# Reading the interface of a minibinder for a Pontibacter enzyme

The starting design was an 87-residue helical minibinder that laid its first two helices against phosphoribosylpyrophosphate synthetase from Pontibacter.

Target sequence, possibly a single domain: MTHFQNLTEAVSTMRARGFVNTFTIQHQRVYCSEQSCELSPNQLTLLERHTVPSSTSQSGQQEVYGFRTDNNLLGIMTDIYAEYDADEFHSVFRQCRQTE

Starting binder: MSFERAVDAAFDQFLLYIDLDAEQAARFLVNMIAHFAKRLGEDFDYDIVISQFKERYSELLENFDEDYLEQFADAVEKLIEEKERQQ

Here is the predicted structure of the unmutated complex.
């Protein structure tokens, strides 16, 4: 029942479940905005993946990721960076851990 | 893809920063837009950023108070002035 109709609904719902941090990508690295810290991508474990409609995305949709870090921060990242630097995004994302 | 659409996309991501102070949020938003402009091969256009902020103001007030948004706008202007001075 976790079908979200847009980015706003996904973010609000995931924030309410504890994903209160925001992860961004710069220069092949991950940054946590709220903690003002840099993380290696291999410290992130993907817990949730959701696809939402997006009128501003070139594909008409975005993916929203819920990650947990090795030091137990829960946070959100989107795939918006792939639209502008796909090589960087995929290089970082594939270093992240997946749940089995 | 245009700079205006890239700015619109960046403002959609703005809700990810709802728990940051206004200066931090401004820094991340401006940096994201500048990154997108560079990838598009376009110049950063401050007037478009401000125009889109004004267009979305009612929507932003659903999650941010007026004082926060005033601080955000001031921080954006300050960041643009700093970048111009450094050039």
């Amino acid at each position: 029942m976790t079908h979200f109709q847009n980015l706003t609904e996904a973010v609000s719902t995931m924030r309410a479940r504890g994903f209160v941090n925001t992860f961004t990508i710069q220069h092949q690295r991950v940054y946590c905005s709220e903690q003002s810290c840099e993380l290696s991508p291999n410290q992130l474990t993907l817990l949730e993946r959701h696809t939402v409609p997006s009128s501003t995305s070139q594909s008409g949709q975005q993916e929203v990721y819920g990650f947990r870090t090795d030091n137990n921060l829960l946070g959100i990242m989107t795939d918006i960076y792939a639209e502008y630097d796909a090589d960087e995004f995929h290089s970082v994302f594939r270093q992240c851990r997946q749940t089995e | 893809m245009s700079f205006e659409r890239a700015v619109d996309a960046a403002f959609d991501q703005f809700l990810l920063y709802i728990d940051l102070d206004a200066e931090q949020a401004a820094r991340f938003l401006v940096n994201m837009i500048a990154h997108f402009a560079k990838r598009l091969g376009e110049d950063f256009d401050y007037d478009i950023v401000i125009s889109q902020f004004k267009e979305r103001y009612s929507e932003l007030l659903e999650n941010f108070d007026e004082d926060y948004l005033e601080q955000f706008a001031d921080a954006v202007e300050k960041l643009i002035e700093e970048k111009e001075r450094q050039q």

Along the binder's first helix, Asp12 and Gln13 hydrogen-bonded to target Thr56 and Thr78 respectively, while Leu16 rested against target Val11 and Thr22. From the second helix, Phe36 and Leu40 met target Tyr84, and Arg39 formed a salt bridge with target Asp85.

Every structure, gain, loss and neutral result here was estimated by computation, not measured. Each candidate carried swaps in the binder and was compared with the best design so far, called the reference.

## Candidate 1

Swapping leucine 16 to serine and leucine 20 to lysine made the modelled interface deteriorate. No reliable pose emerged. Leu16 had touched target Val11 and Thr22, and Leu20, in the following loop, target Glu34. Losing nonpolar bulk may have mattered, but neither swap was isolated.

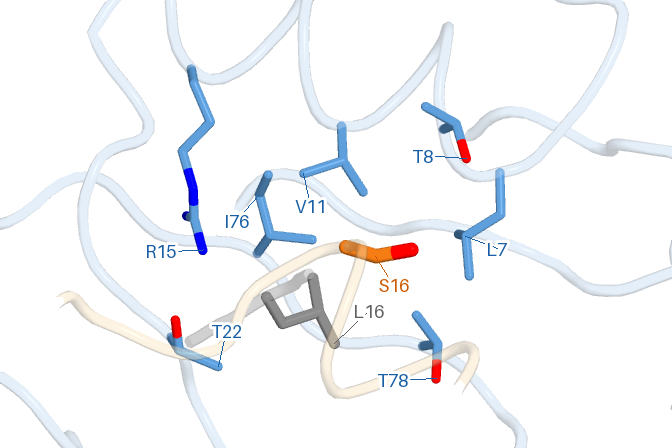
Leucine 16 to serine, overlaid on the earlier pose near target Val11 and Thr22, with the old side chain gray, the new orange and target residues blue. Each close-up shows one of several predicted models, with close polar atoms joined by dashes; the description keeps to bonds found in a majority of the models.

## Candidate 2

With aspartate 12 to glutamate and arginine 39 to lysine, the modelled interface improved, and this became the reference. Asp12 had hydrogen-bonded only to target Thr56; Glu12, one methylene longer, also reached Ser54 and Gln62. Lys39 preserved the salt bridge to target Asp85. Glutamate's reach is a plausible explanation, though the swaps came together.

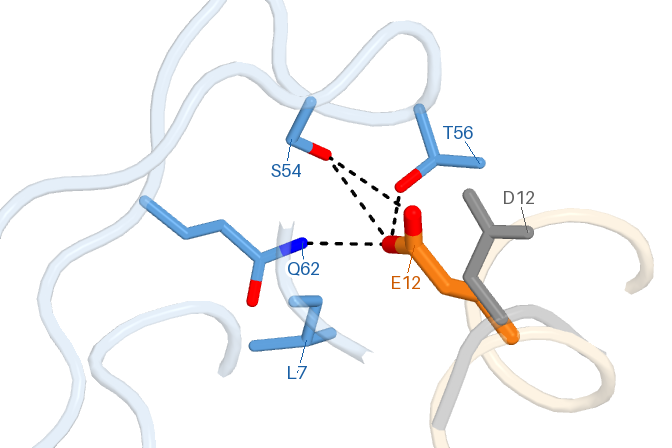
Aspartate 12 to glutamate, with target Leu7, Ser54, Thr56 and Gln62.

## Candidate 3

Histidine 35 to lysine caused the modelled interface to deteriorate. This second-helix residue left target Gln26 for Tyr81, Asp85 and a salt bridge with Glu88, while binder Leu40 lost target Tyr84. The new charge pair apparently did not repay the rearrangement.

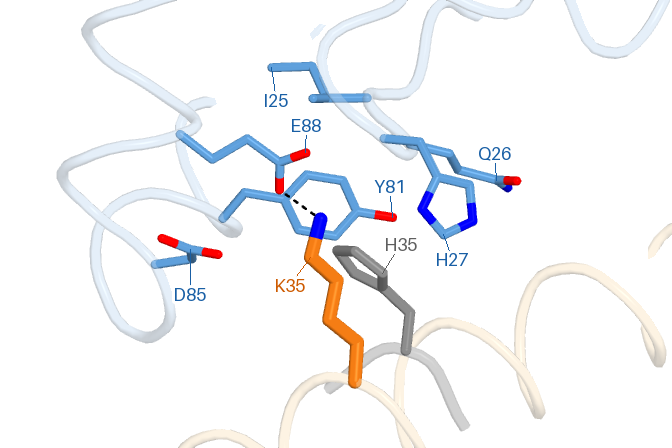
Histidine 35 to lysine, with target Gln26, Tyr81, Asp85 and Glu88.

## Candidate 4

Leucine 15 to valine improved the modelled interface and was carried forward. In the reference, Leu15 had no consistent target contact, whereas Val15 nestled against target Leu7, Thr8 and Val11. The shorter, branched side chain probably fitted this helical surface more easily.

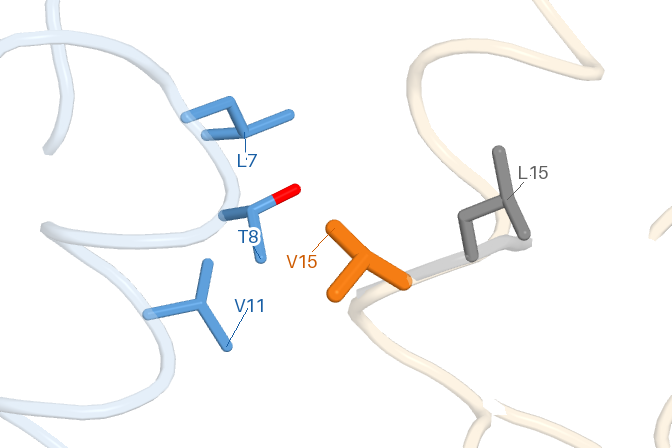
Leucine 15 to valine, beside target Leu7, Thr8 and Val11.

## Candidate 5

Valine 15 to leucine, leucine 16 to lysine and histidine 35 to threonine together made the modelled interface deteriorate sharply. The binder could not be placed with confidence. Leu16 had lain against target Val11, Thr22 and Ile76, a largely nonpolar patch that presumably disfavors charge, although the other swaps may have contributed.

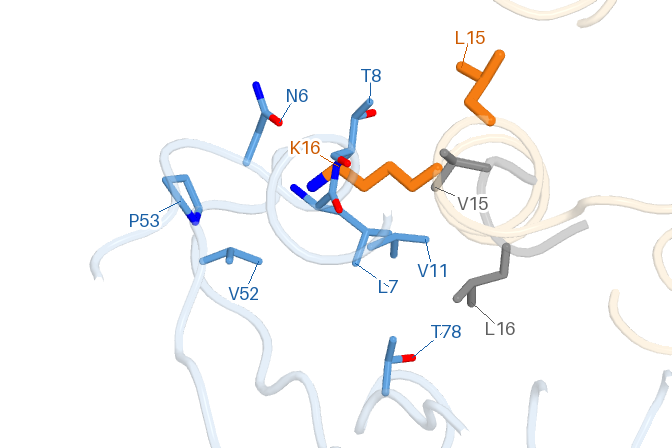
Leucine 16 to lysine and valine 15 to leucine, overlaid on the earlier pose near target Leu7, Thr8 and Val11.

## Candidate 6

Histidine 35 to lysine was tried on the newer reference, and the modelled interface deteriorated. Lys35 bonded to the backbone of target Ile25 and paired with Glu88, but binder Lys39 lost its own bridge to that glutamate. The lysines may have competed for one partner.

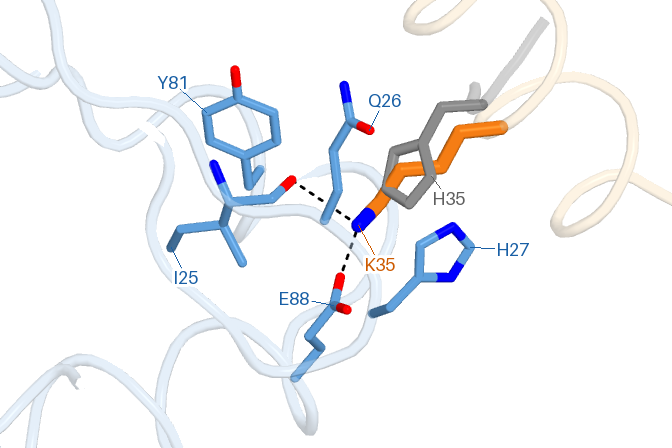
Histidine 35 to lysine, near target Ile25, Gln26, Tyr81 and Glu88.

## Candidate 7

Combining arginine 5 to serine, leucine 16 to glutamate and tyrosine 17 to tryptophan brought a large deterioration in the modelled interface. No dependable pose remained. Binder Arg5 and Tyr17 had only grazed the target, so charging the well-packed position 16 is the likeliest cause, though unproven.

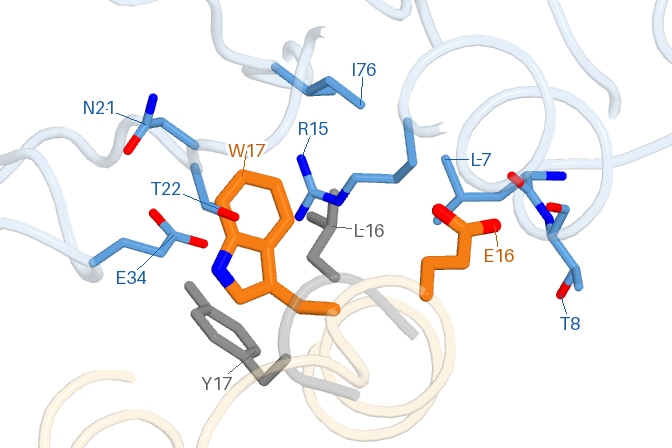
Leucine 16 to glutamate and tyrosine 17 to tryptophan, overlaid on the earlier pose near target Arg15, Thr22 and Ile76.

## Candidate 8

Methionine 1 to alanine with asparagine 31 to glycine left the modelled interface essentially unchanged, so the reference stood. Ala1 gave up methionine's contacts with target Gln58 and Tyr84, which suggests they were dispensable. Binder position 31 went from no regular contact to brushing target Gln26.

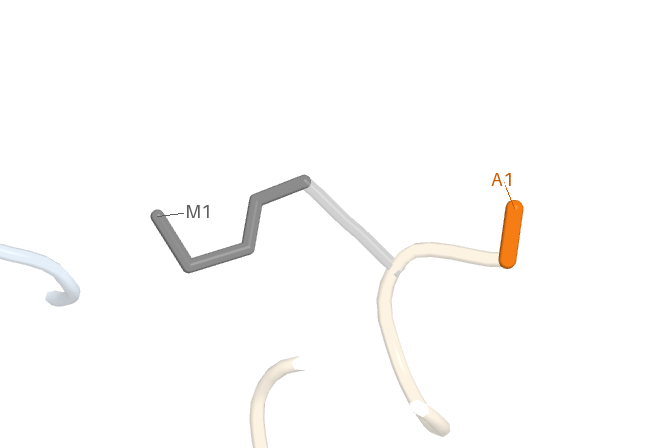
Methionine 1 to alanine, with the old binder overlaid on the new pose and no target residue close enough to draw.

## Candidate 9

When the swap was histidine 35 to alanine, the modelled interface deteriorated. Alanine lost histidine's contact with target Gln26, and binder Lys39 came away from target Tyr84. Since both lysine and alanine fell short, the ring's shape or polarity probably suited this spot.

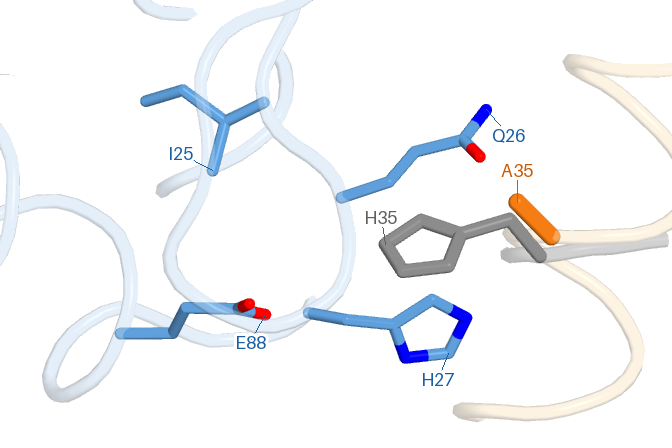
Histidine 35 to alanine, with target Ile25, Gln26, His27 and Glu88.

## Candidate 10

Methionine 1 to glutamine, leucine 16 to aspartate and leucine 40 to valine came together, and the modelled interface deteriorated severely. The binder's placement became uncertain. Aspartate would be costly to bury against target Val11 and Ile76, but shortening Leu40, which had touched target Tyr84, could also have hurt.

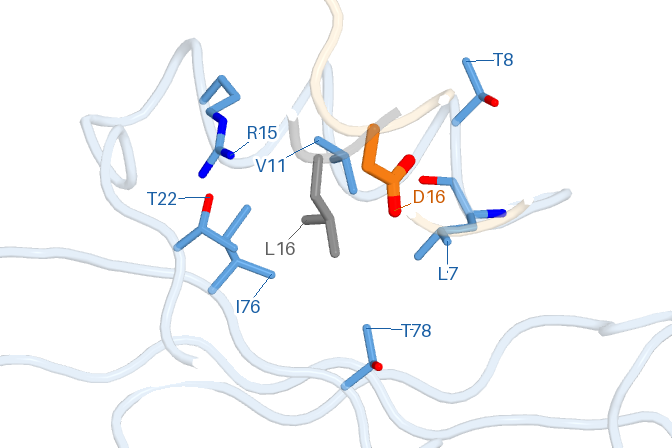
Leucine 16 to aspartate, overlaid on the earlier pose near target Val11, Thr22 and Ile76.

## Candidate 11

Serine 51 to glutamate made little difference to the modelled interface and was not kept. Neither residue at this third-helix position held a target contact, which likely explains why the added charge was tolerated.

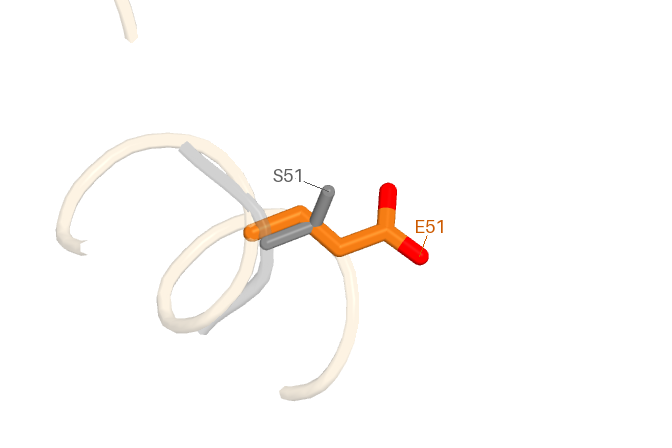
Serine 51 to glutamate, with no target residue near enough to show.

## Candidate 12

After tyrosine 17 to phenylalanine, the modelled interface held about level, and the reference stayed. Tyr17 had only skimmed target Thr22, Thr24 and Ser33, and Phe17 made no lasting contact. The hydroxyl seemingly contributed little.

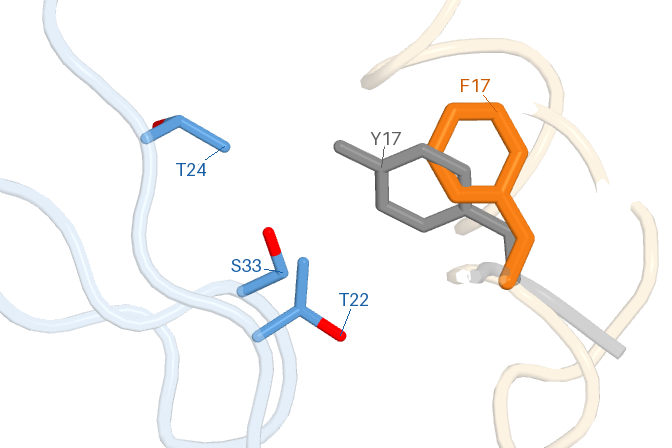
Tyrosine 17 to phenylalanine, beside target Thr22, Thr24 and Ser33.

## Candidate 13

Glutamine 13 to asparagine, glutamine 24 to arginine and serine 58 to glycine jointly improved the modelled interface, and all entered the reference. The shorter Asn13 retained hydrogen bonds to target Gln62 and Thr78. Arg24 reached the backbone of target Glu34, where glutamine had found no partner, and binder position 58 stayed out of contact. Elsewhere, binder Met1 gained target Glu83, and Arg5 and Ala9 gained target Tyr84, while Glu12 lost target Gln62 and His35 left target Gln26. No single swap can take the credit.

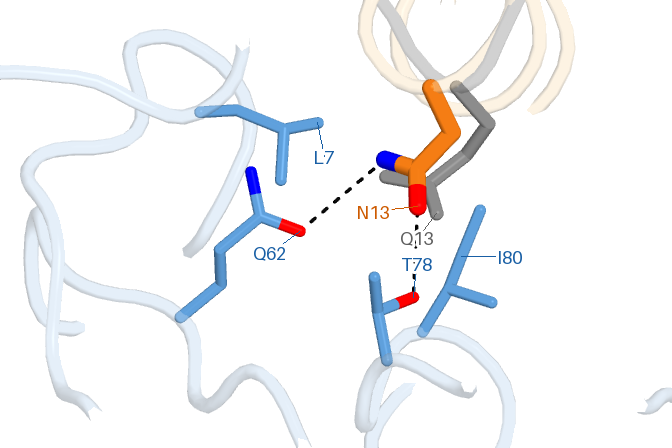
Glutamine 13 to asparagine, with target Leu7, Gln62, Thr78 and Ile80.

## Candidate 14

Alanine 10 to valine made the modelled interface deteriorate greatly. Both residues merely brushed target Ile80, so local contacts do not explain the result. Binder Leu20, Phe28 and His35 each lost a contact, hinting that extra bulk disturbed how the helices sat.

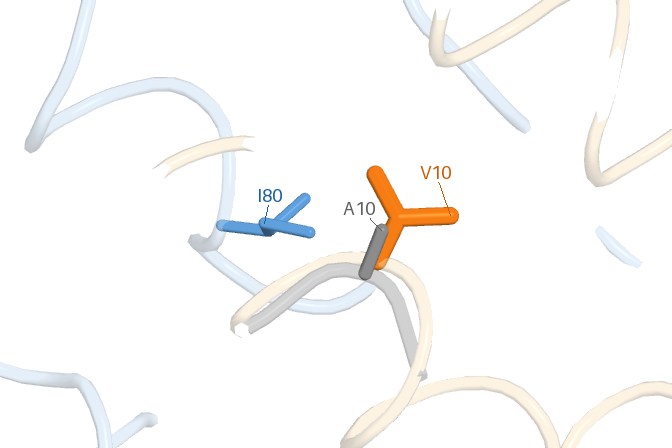
Alanine 10 to valine, near target Ile80.

## Candidate 15

With methionine 1 to alanine, glutamate 12 to asparagine and asparagine 63 to serine, the modelled interface deteriorated steeply. Glu12 had hydrogen-bonded to target Ser54, Ser55 and Thr56; Asn12 reached only Thr56. Binder positions 1 and 63 also lost touch, but Ala1 had been tolerated earlier and Asn63 was peripheral, so suspicion falls mainly on position 12.

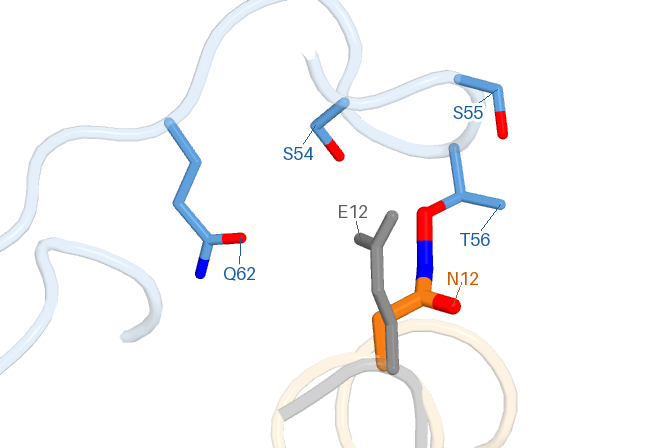
Glutamate 12 to asparagine, with target Ser54, Ser55, Thr56 and Gln62.

## Candidate 16

Pairing alanine 9 to leucine with histidine 35 to lysine led the modelled interface to deteriorate. Leu9 kept target Thr56 and Ile80 but exchanged Tyr84 for Glu83. His35 had by now bonded to target Asp85, whereas Lys35 turned to target His27. Lysine had already hurt on its own, so leucine's effect remained unclear.

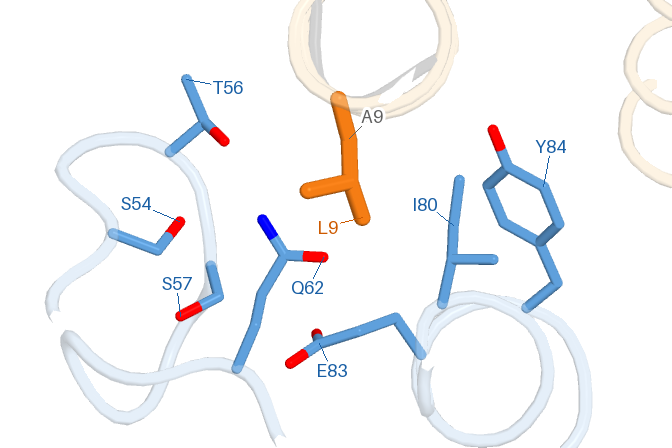
Alanine 9 to leucine, among target Thr56, Ile80, Glu83 and Tyr84.

## Candidate 17

Arginine 5 to lysine left the modelled interface much as it was and was not adopted. A hydrogen bond to the backbone of target Thr56 disappeared, but the binder's backbone bond to target Tyr84 survived. Arginine's particular head group therefore seemed unnecessary.

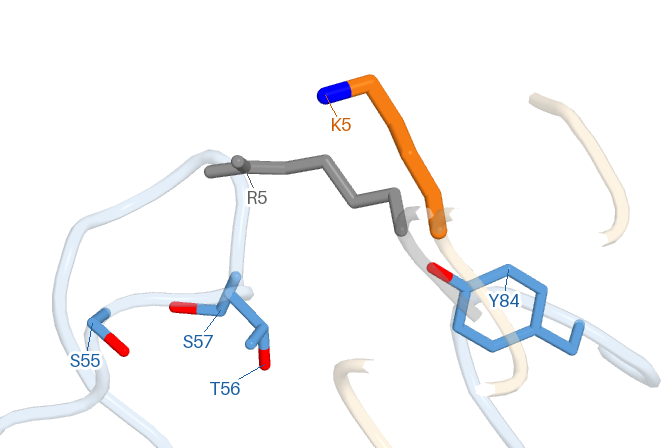
Arginine 5 to lysine, near target Thr56, Ser57 and Tyr84.

## Candidate 18

On swapping aspartate 21 to proline, the modelled interface deteriorated. Neither residue in this loop steadily touched the target, yet binder Ala9, Phe28 and His35 each lost an interaction. Proline restricts the backbone and may have shifted the helices on either side.

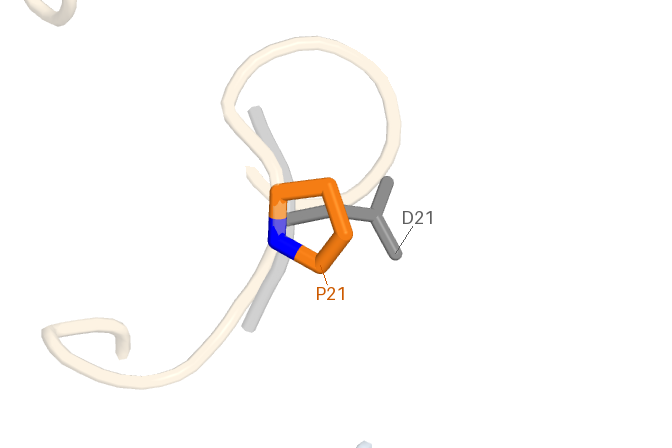
Aspartate 21 to proline, with no target residue within drawing range.

## Candidate 19

Alanine 9 to tyrosine, glutamate 12 to proline and arginine 56 to glutamine produced a large deterioration in the modelled interface. The binder adopted a different pose: Tyr9 lay against target Gln26, Tyr81 and Tyr84, Pro12 met target Ile80, and Gln56 lost arginine's faint contacts. Proline cannot supply glutamate's bonds to the target's Ser54–Thr56 loop and tends to break helices, though tyrosine's bulk may also have driven the move.

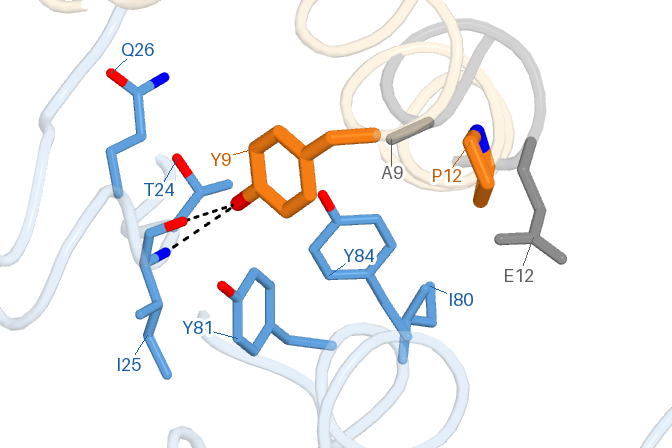
Glutamate 12 to proline and alanine 9 to tyrosine, with the old binder overlaid on the new pose near target Gln26, Ile80, Tyr81 and Tyr84.

## The resulting design

Candidate 13 was the best overall, with a modelled interface greatly improved over the start and predicted with moderate confidence. It carried Glu12, Asn13, Val15, Arg24, Lys39 and Gly58 as its changes.

Final binder: MSFERAVDAAFENFVLYIDLDAERAARFLVNMIAHFAKKLGEDFDYDIVISQFKERYGELLENFDEDYLEQFADAVEKLIEEKERQQ

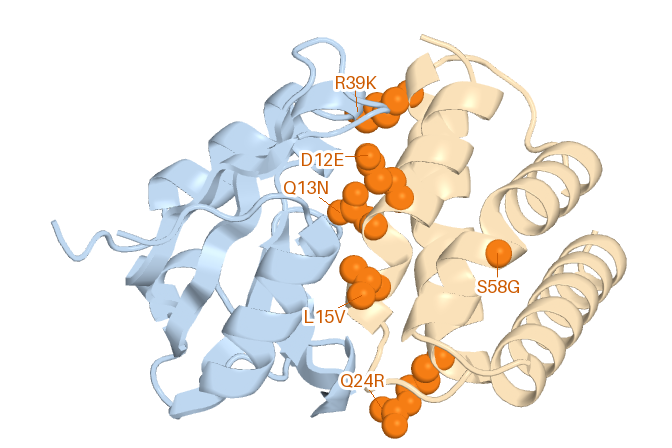
The final complex, with the target pale blue, the binder pale orange and side chains that differ from the start as orange spheres.

## What this target wants from a binder

The predictions favored a first helix combining nonpolar packing with polar reach. Compact Val15 suited target Leu7, Thr8 and Val11, while Leu16 covered target Val11, Thr22 and Ile76. At binder position 12, designs with glutamate reached more of the target's Ser54–Thr56 loop than those with aspartate or asparagine. An amide at position 13 supplied bonds to target Gln62 and Thr78.

On the second helix, the favored design set nonpolar Met32, Phe36 and Leu40 against the target patch of Ile80, Tyr81 and Tyr84, although none was varied alone. Histidine was preferred at binder position 35, and either arginine or lysine at 39 could pair with target Asp85.

The predictions argued against valine at binder position 10, proline at 21, and lysine or alanine at 35. Polar or charged residues at 16 and proline at 12 also looked unfavorable, though they were tried only alongside other swaps. Positions 1, 5, 17, 31 and 51 each tolerated a substitution with little predicted effect.